Mutations in a minibinder against a Microbacterium MarR family regulator

The target, a MarR family winged helix-turn-helix transcriptional regulator from Microbacterium: MMHAYPFLSNGGAILNTNTDAAEQFAHVADLIVDIAREMRLRSGVDAPGVPLNQTQSQVMRFVHSCPDSSVSEIALAVGIKRTNVSSALQDLRELGYVTTAPDPRDGRAIRVRPTALADRTIAQLGRAWAGTLQEAWDAVEHGRDDIAAAESVLAALMQGLRATRHDGPGTPH

The starting binder, 67 residues long: RKYTKAELRELMEEFARQNPDHAEVARDMFEEAVKDSDSDEELANEFLFMMEVMFGDDFVDFYKKYQ

Structure prediction before any mutation:
């Protein structure tokens, strides 16, 4: 039987003020940024032999999720310039992660598809990242259900960030 | 080799002249790449990649001679 998760105390006070909530969101934001940095720093160690930088990995993951995407669709989804997408695609194609072809529906566009190597690499990275998080999780005290709650909270935050995005097409920045 | 925008336009127009059936698409692709690019390097990277994918050996064979 797992021990109960300790209640977090903020100086013994009940967190009932807007100032306390704002401080807590600031701390959560710092944690998200720091965890993302830690995961990026460790990705080469945890998945050796994957020769992709961050931009290449982001493009490959999107193409894997959304096959037959155009350069413009990739650029919008990943949040980088078309020219950087083109550079990443050239590298990914040379390494065997994607294929490219003319788009039969748009005579000025190309289509990008993932290869079986991309599929295997996505799975390898996912296993490595899960292993990194599991090792870190096992090194600290936690409640039995805390990881499921964390997943739910992070998913909700991500959904909210996407829903309130200000720099989509046609939105002034 | 680094191309300027003017040199890339000359390359595109010569490809179009040698490949009339491809000319309209090649010109459209060049103008789209110009809109997307903030520098000659960005223009070259996008345009040359897109031309190779779109026209395959027709562009590759042309480009080998043009260089």
């Amino acid at each position: 039987m797992m021990h109960a998760y300790p209640f977090l105390s903020n100086g013994g006070a009940i967190l009932n003020t807007n100032t306390d909530a704002a401080e807590q969101f600031a701390h959560v934001a710092d944690l998200i940024v720091d965890i993302a940095r830690e995961m990026r720093l460790r990705s080469g160690v945890d998945a050796p032999g994957v020769p992709l930088n961050q931009t290449q990995s982001q493009v490959m993951r999107f193409v894997h999720s959304c096959p037959d995407s155009s350069v413009s669709e990739i650029a919008l989804a990943v949040g980088i310039k078309r020219t950087n997408v083109s550079s990443a695609l050239q590298d990914l194609r040379e390494l065997g992660y994607v294929t490219t072809a003319p788009d039969p529906r748009d005579g000025r566009a190309i289509r990008v598809r993932p290869t079986a190597l991309a599929d295997r690499t996505i799975a390898q990275l996912g296993r490595a990242w899960a292993g990194t998080l599991q090792e870190a999780w096992d090194a600290v005290e936690h409640g039995r259900d805390d990881i499921a709650a964390a997943e739910s909270v992070l998913a909700a935050l991500m959904q909210g960030l996407r829903a309130t995005r200000h720099d989509g097409p046609g939105t002034p920045h | 080799r680094k191309y300027t925008k003017a040199e890339l336009r000359e390359l595109m127009e010569e490809f179009a002249r040698q490949n009339p059936d491809h000319a309209e698409v090649a010109r459209d692709m060049f103008e789209e790449a110009v809109k997307d690019s903030d520098s000659d390097e960005e223009l070259a990277n996008e345009f040359l990649f897109m031309m190779e994918v779109m026209f395959g050996d027709d562009f590759v064979d042309f480009y080998k001679k043009y260089q």

The site on the target spans helical residues (Val71, Arg82, Thr83, Ser86, Ser87, Leu89, Gln90, Arg93), strand residues (Thr100, Ala101, Pro102, Ile110) and loop residues (Lys81, Gly107, Arg108). The binder meets it with helices 2 and 3 and the loop between them. All structures and binding effects here are computed, not measured. Each mutant is built on and compared with the baseline, the best design so far.

Changing methionine 54 to arginine, in binder helix 3, is expected to make little difference. The methionine rests against the target's Pro102, Gly107, Arg108 and Ala109, while the arginine instead hydrogen-bonds to the Gly107 backbone. The exchange seems roughly even, and the baseline keeps Met54.

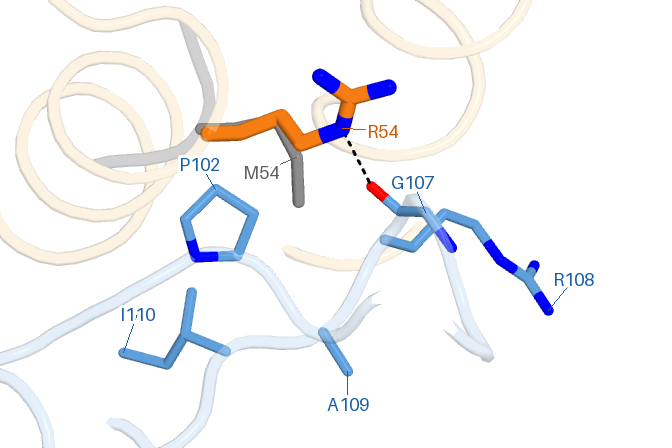
Methionine 54 to arginine near target Pro102 and Gly107 to Ile110, with the old side chain gray, the new one orange and target residues blue. The close-ups each come from a single predicted structure, whose polar contacts are dashed; the text goes by what most predictions agree on, which may be fewer bonds.

Aspartate 28 to glutamine, in helix 2, is computed to be strongly unfavorable. Asp28 lies against the target's Arg108, and the mutant cannot be placed reliably on the target. Removing a negative charge beside an arginine may be the cause, though the added length could also matter.

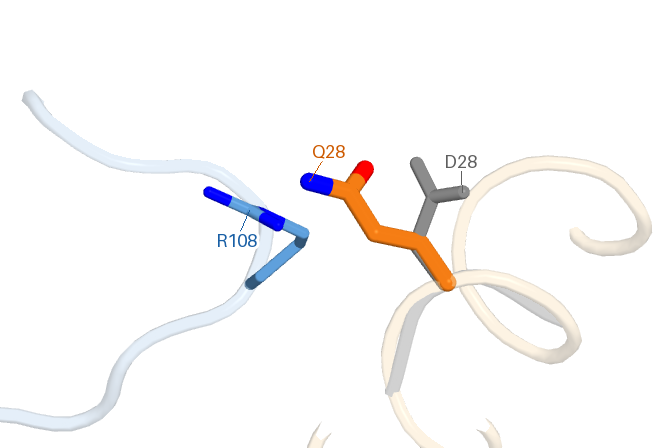
Aspartate 28 to glutamine by target Arg108, overlaid on the baseline pose.

Glutamate 46 to lysine, in helix 3, is expected to hurt badly. Glu46 forms a salt bridge with the target's Arg82 and touches Thr83 and Ser86. Lysine would set like charges against each other, which may be why no dependable binding pose emerges.

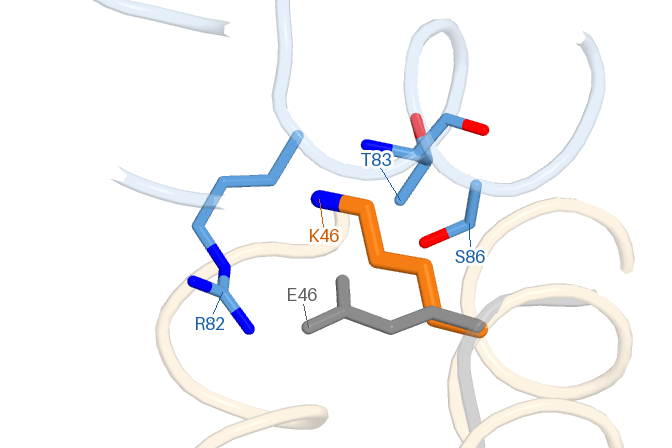
Glutamate 46 to lysine by target Arg82, Thr83 and Ser86, overlaid on the baseline pose.

Together, aspartate 28 to glutamate, glutamate 32 to lysine and glutamate 42 to arginine are computed to be very unfavorable. In the baseline, Asp28 touches the target's Arg108, Glu32 has no lasting contact, and Glu42 pairs with the target's Lys81. The mutant's placement is uncertain. Two charge reversals near a positive surface are plausible culprits, but their effects cannot be separated.

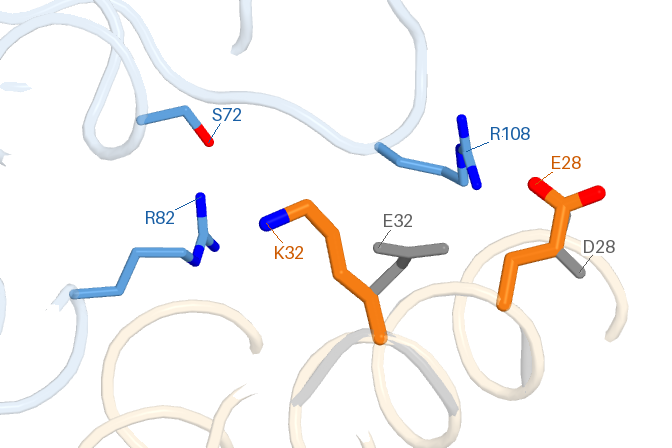
Glutamate 32 to lysine and aspartate 28 to glutamate near target Ser72, Arg82 and Arg108, overlaid on the baseline pose.

Replacing glutamate 52 with tryptophan, in helix 3, is expected to hurt greatly. Glu52 makes a salt bridge with the target's Arg93, which a neutral ring cannot reproduce, and the mutant has no well-defined pose.

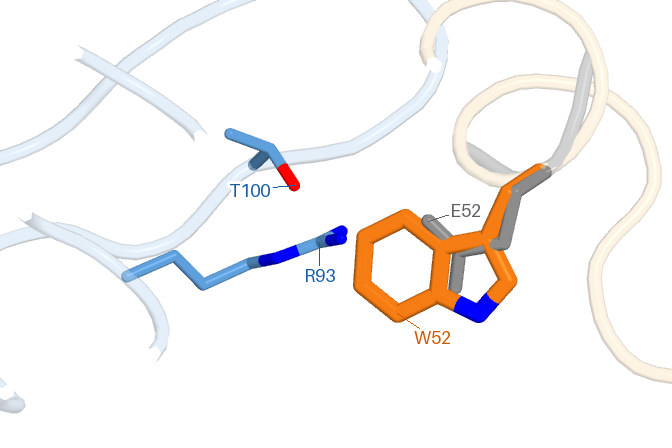
Glutamate 52 to tryptophan by target Arg93 and Thr100, overlaid on the baseline pose.

A mutant combining methionine 29 to glutamine, aspartate 36 to tryptophan and phenylalanine 49 to histidine is computed to be highly unfavorable. Met29 only grazes the target's Arg108, Asp36 pairs with Arg82, and Phe49 nestles among Leu89, Gln90, Arg93 and Ile110. The mutant does not dock convincingly. A more polar ring at 49 or extra bulk at 36 could contribute, but no single mutation can be blamed.

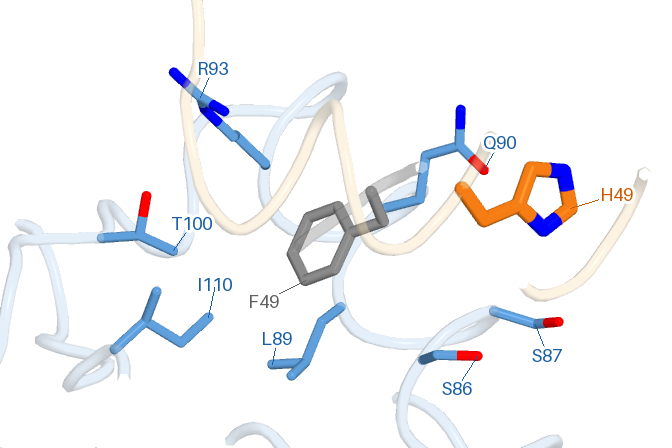
Phenylalanine 49 to histidine among target Ser86, Leu89, Gln90, Arg93 and Ile110.

Aspartate 36 to asparagine, glutamate 46 to aspartate and phenylalanine 49 to methionine are jointly expected to hurt. They neutralize one partner of the target's Arg82, shorten another, and swap the ring beside Leu89 and Ile110 for a flexible chain. The pose is too uncertain to show which change matters.

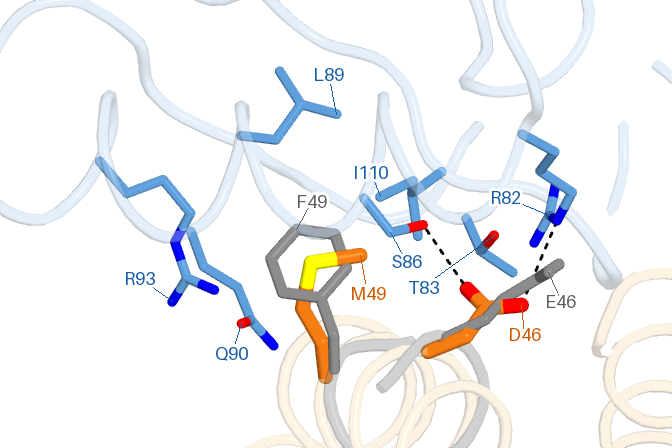
Phenylalanine 49 to methionine and glutamate 46 to aspartate near target Arg82, Ser86, Leu89, Arg93 and Ile110.

On its own, glutamate 42 to alanine, in helix 3, is computed to be strongly unfavorable. Alanine cannot keep the salt bridge to the target's Lys81, and the binder no longer settles into a clear position. That ion pair probably helps anchor it.

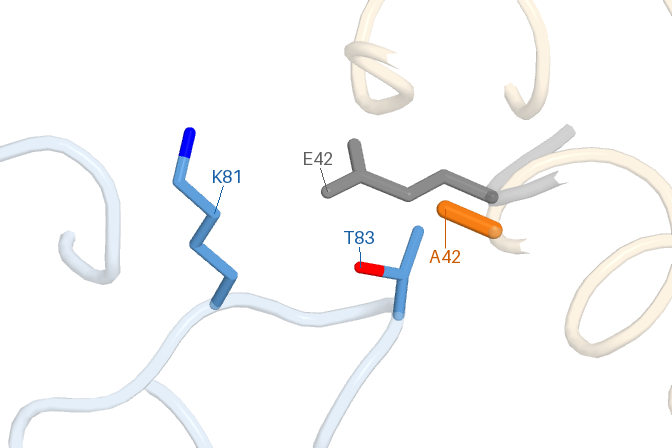
Glutamate 42 to alanine by target Lys81 and Thr83.

Aspartate 38 to arginine, in the loop before helix 3, is expected to hurt severely. Asp38 also pairs with the target's Lys81, so arginine likely turns attraction into repulsion. No trustworthy pose is found, and the starting design remains the baseline.

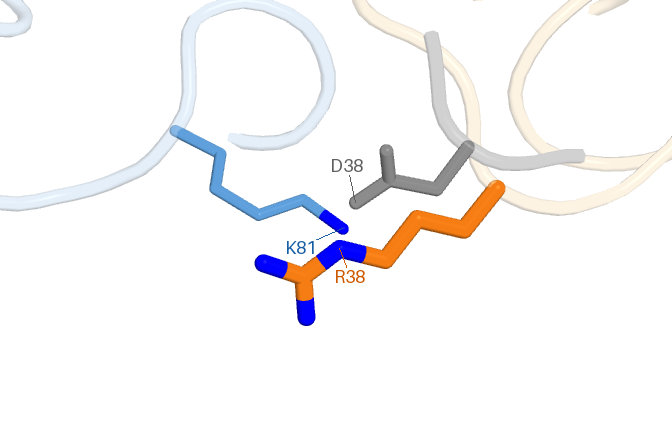
Aspartate 38 to arginine by target Lys81.

The combination of glutamate 32 to aspartate, glutamate 46 to aspartate and methionine 54 to arginine is expected to help. Asp32, in helix 2, gains a salt bridge to the target's Arg108 that the glutamate lacked. Asp46 keeps the contacts with Arg82, Thr83 and Ser86 and adds a hydrogen bond to Ser86. Arg54 gives up the methionine's broader packing but touches Gly107 and hydrogen-bonds to its backbone.

Since Arg54 alone changed little, the shorter acids may be better positioned for their partners. Neither is tested alone, however, and Asp46 also appeared in an unfavorable combination. All three mutations enter the baseline.

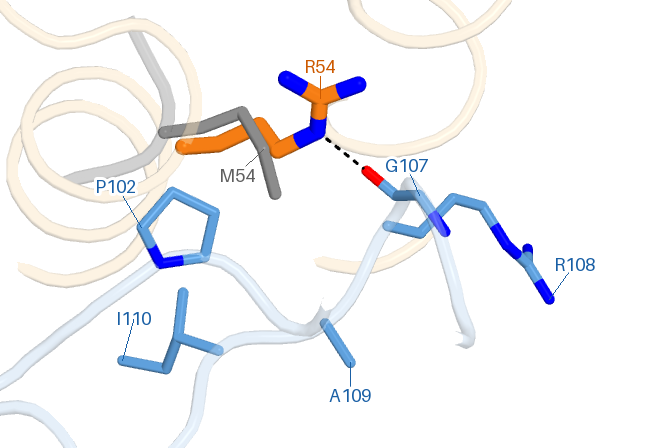
Methionine 54 to arginine, within the triple mutant, near target Pro102 and Gly107 to Ile110.

On this baseline, glutamate 42 to serine is computed to be unfavorable. Serine touches the target's Thr83 but loses the salt bridge to Lys81. As with alanine, a small neutral side chain seems a poor substitute for the charge.

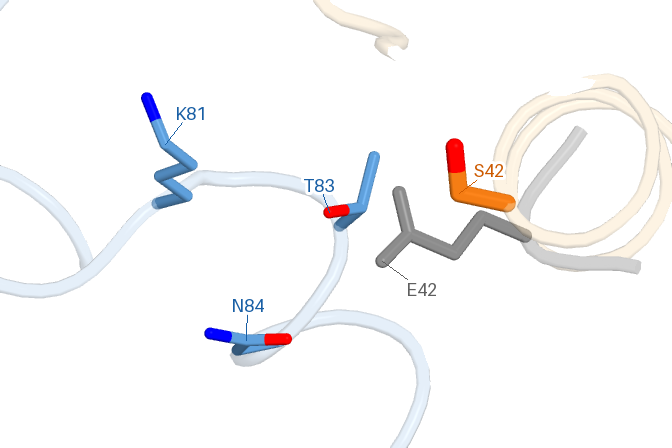
Glutamate 42 to serine by target Lys81, Thr83 and Asn84.

Glutamate 52 to glutamine is expected to hurt a great deal. The salt bridge with the target's Arg93 becomes a neutral hydrogen bond. Glutamine is almost the same shape as glutamate, so the charge itself appears to matter, which also fits the tryptophan result.

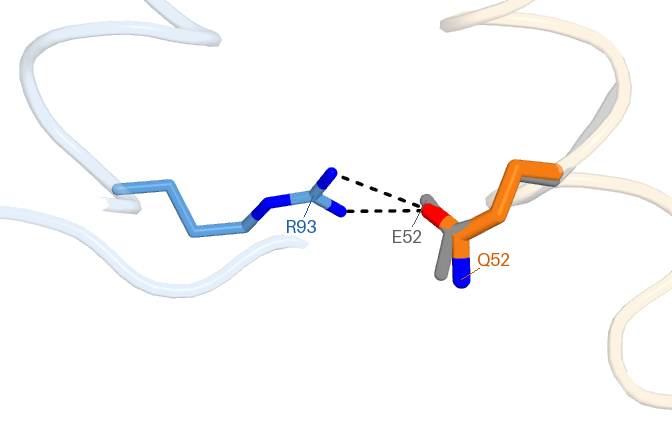
Glutamate 52 to glutamine by target Arg93.

Turning phenylalanine 49 into serine, in helix 3, is computed to be very unfavorable. The baseline's ring contacts the target's Ser86, Leu89, Gln90, Arg93 and Ile110, and the mutant lacks a credible pose. Serine is probably too small and polar to cover this patch. The histidine and methionine mutants also fared poorly, though they carried other changes.

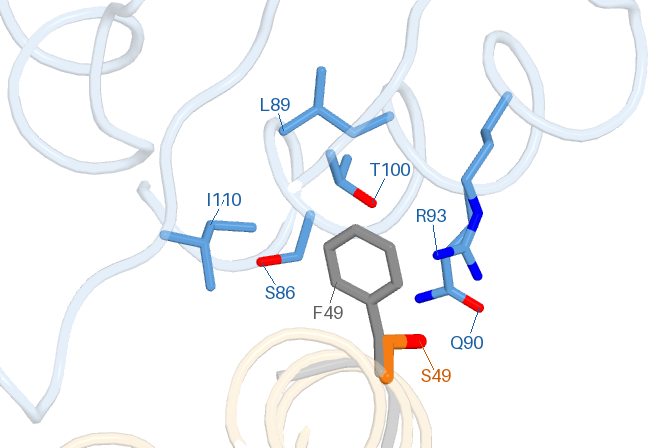
Phenylalanine 49 to serine among target Ser86, Leu89, Gln90, Arg93 and Ile110, overlaid on the baseline pose.

Tyrosine 3 to phenylalanine is expected to be about neutral. Neither residue, in a loop at the binder's N-terminus, holds a contact with the target, so the missing hydroxyl presumably matters little. Tyr3 stays.

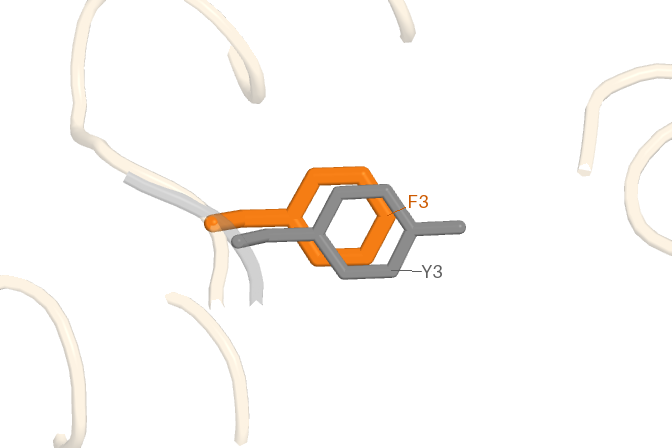
Tyrosine 3 to phenylalanine, with no target residue near enough to draw.

Aspartate 36 to alanine, in helix 2, is computed to be favorable. Alanine still touches the target's Arg82 but gives up the salt bridge, and the binder's Arg54 stops packing against Gly107. These contacts do not explain the gain. Possibly alanine steadies the helix while Asp46 supplies the charge for Arg82. The mutation joins the baseline.

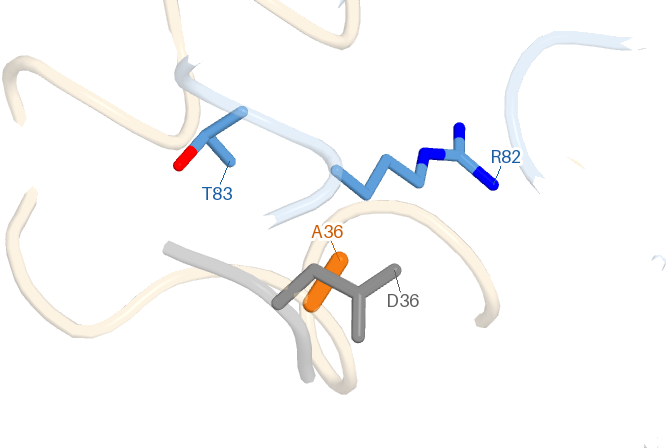
Aspartate 36 to alanine by target Arg82 and Thr83.

With methionine 50 to histidine, in helix 3, essentially no change is expected. Met50 leans on the target's Ile110, whereas histidine contacts Val71 and Arg82 and hydrogen-bonds to the latter. The binder's Asp46 also gains packing against Arg82. The new contacts may only offset the lost hydrophobic one, and Met50 is retained.

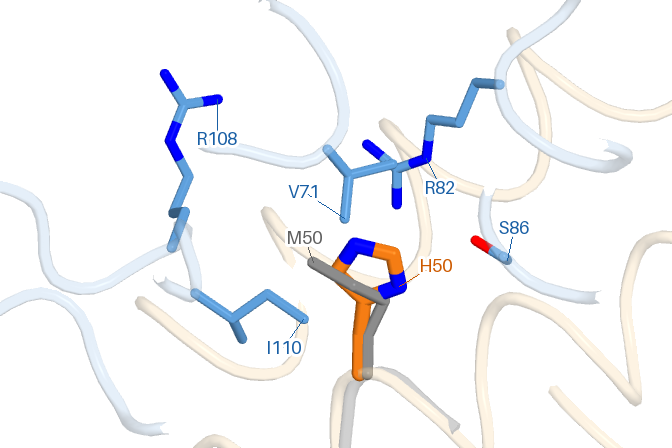
Methionine 50 to histidine among target Val71, Arg82, Ser86, Arg108 and Ile110.

The best design overall carries glutamate 32 to aspartate, aspartate 36 to alanine, glutamate 46 to aspartate and methionine 54 to arginine. It is computed to be far more favorable than the start, with a confidently modelled interface.

Its sequence: RKYTKAELRELMEEFARQNPDHAEVARDMFEDAVKASDSDEELANDFLFMMEVRFGDDFVDFYKKYQ

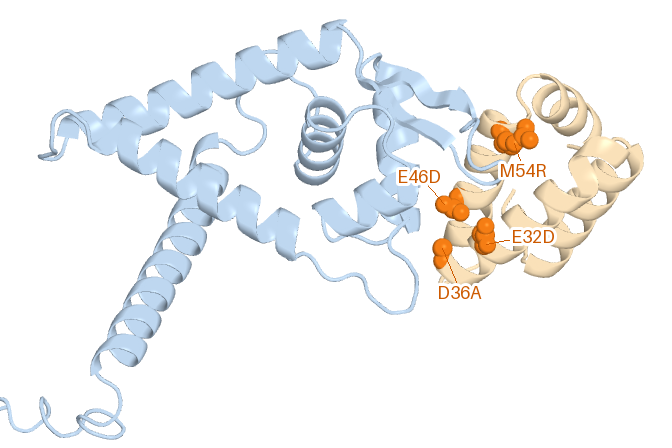
The final complex, with the target pale blue, the binder pale orange and side chains that differ from the start as orange spheres.

The predictions favor a binder that meets this target's positive charges with acids. The binder's Asp38 and Glu42 pair with the target's Lys81, Asp46 with Arg82, and Glu52 with Arg93. Asp28 and Asp32 face the target's Arg108, although the support for Asp32 and for the shorter acid at 46 comes only from a combined mutant. Position 36 is an exception, where alanine is preferred to aspartate.

Among these charges, the predictions favor the large hydrophobic ring of Phe49 against the target's Leu89 and Ile110. In the final model, the binder's Val53 covers Thr100, Ala101 and Ile110, and its Asn45 hydrogen-bonds to Gln90, but neither is tested by mutation. There is some latitude at position 50 (methionine or histidine) and, in the starting design, at 54 (methionine or arginine). The changes to avoid are positive charges at 38 or 46, neutral replacements at 28, 42 or 52, and a small polar side chain at 49.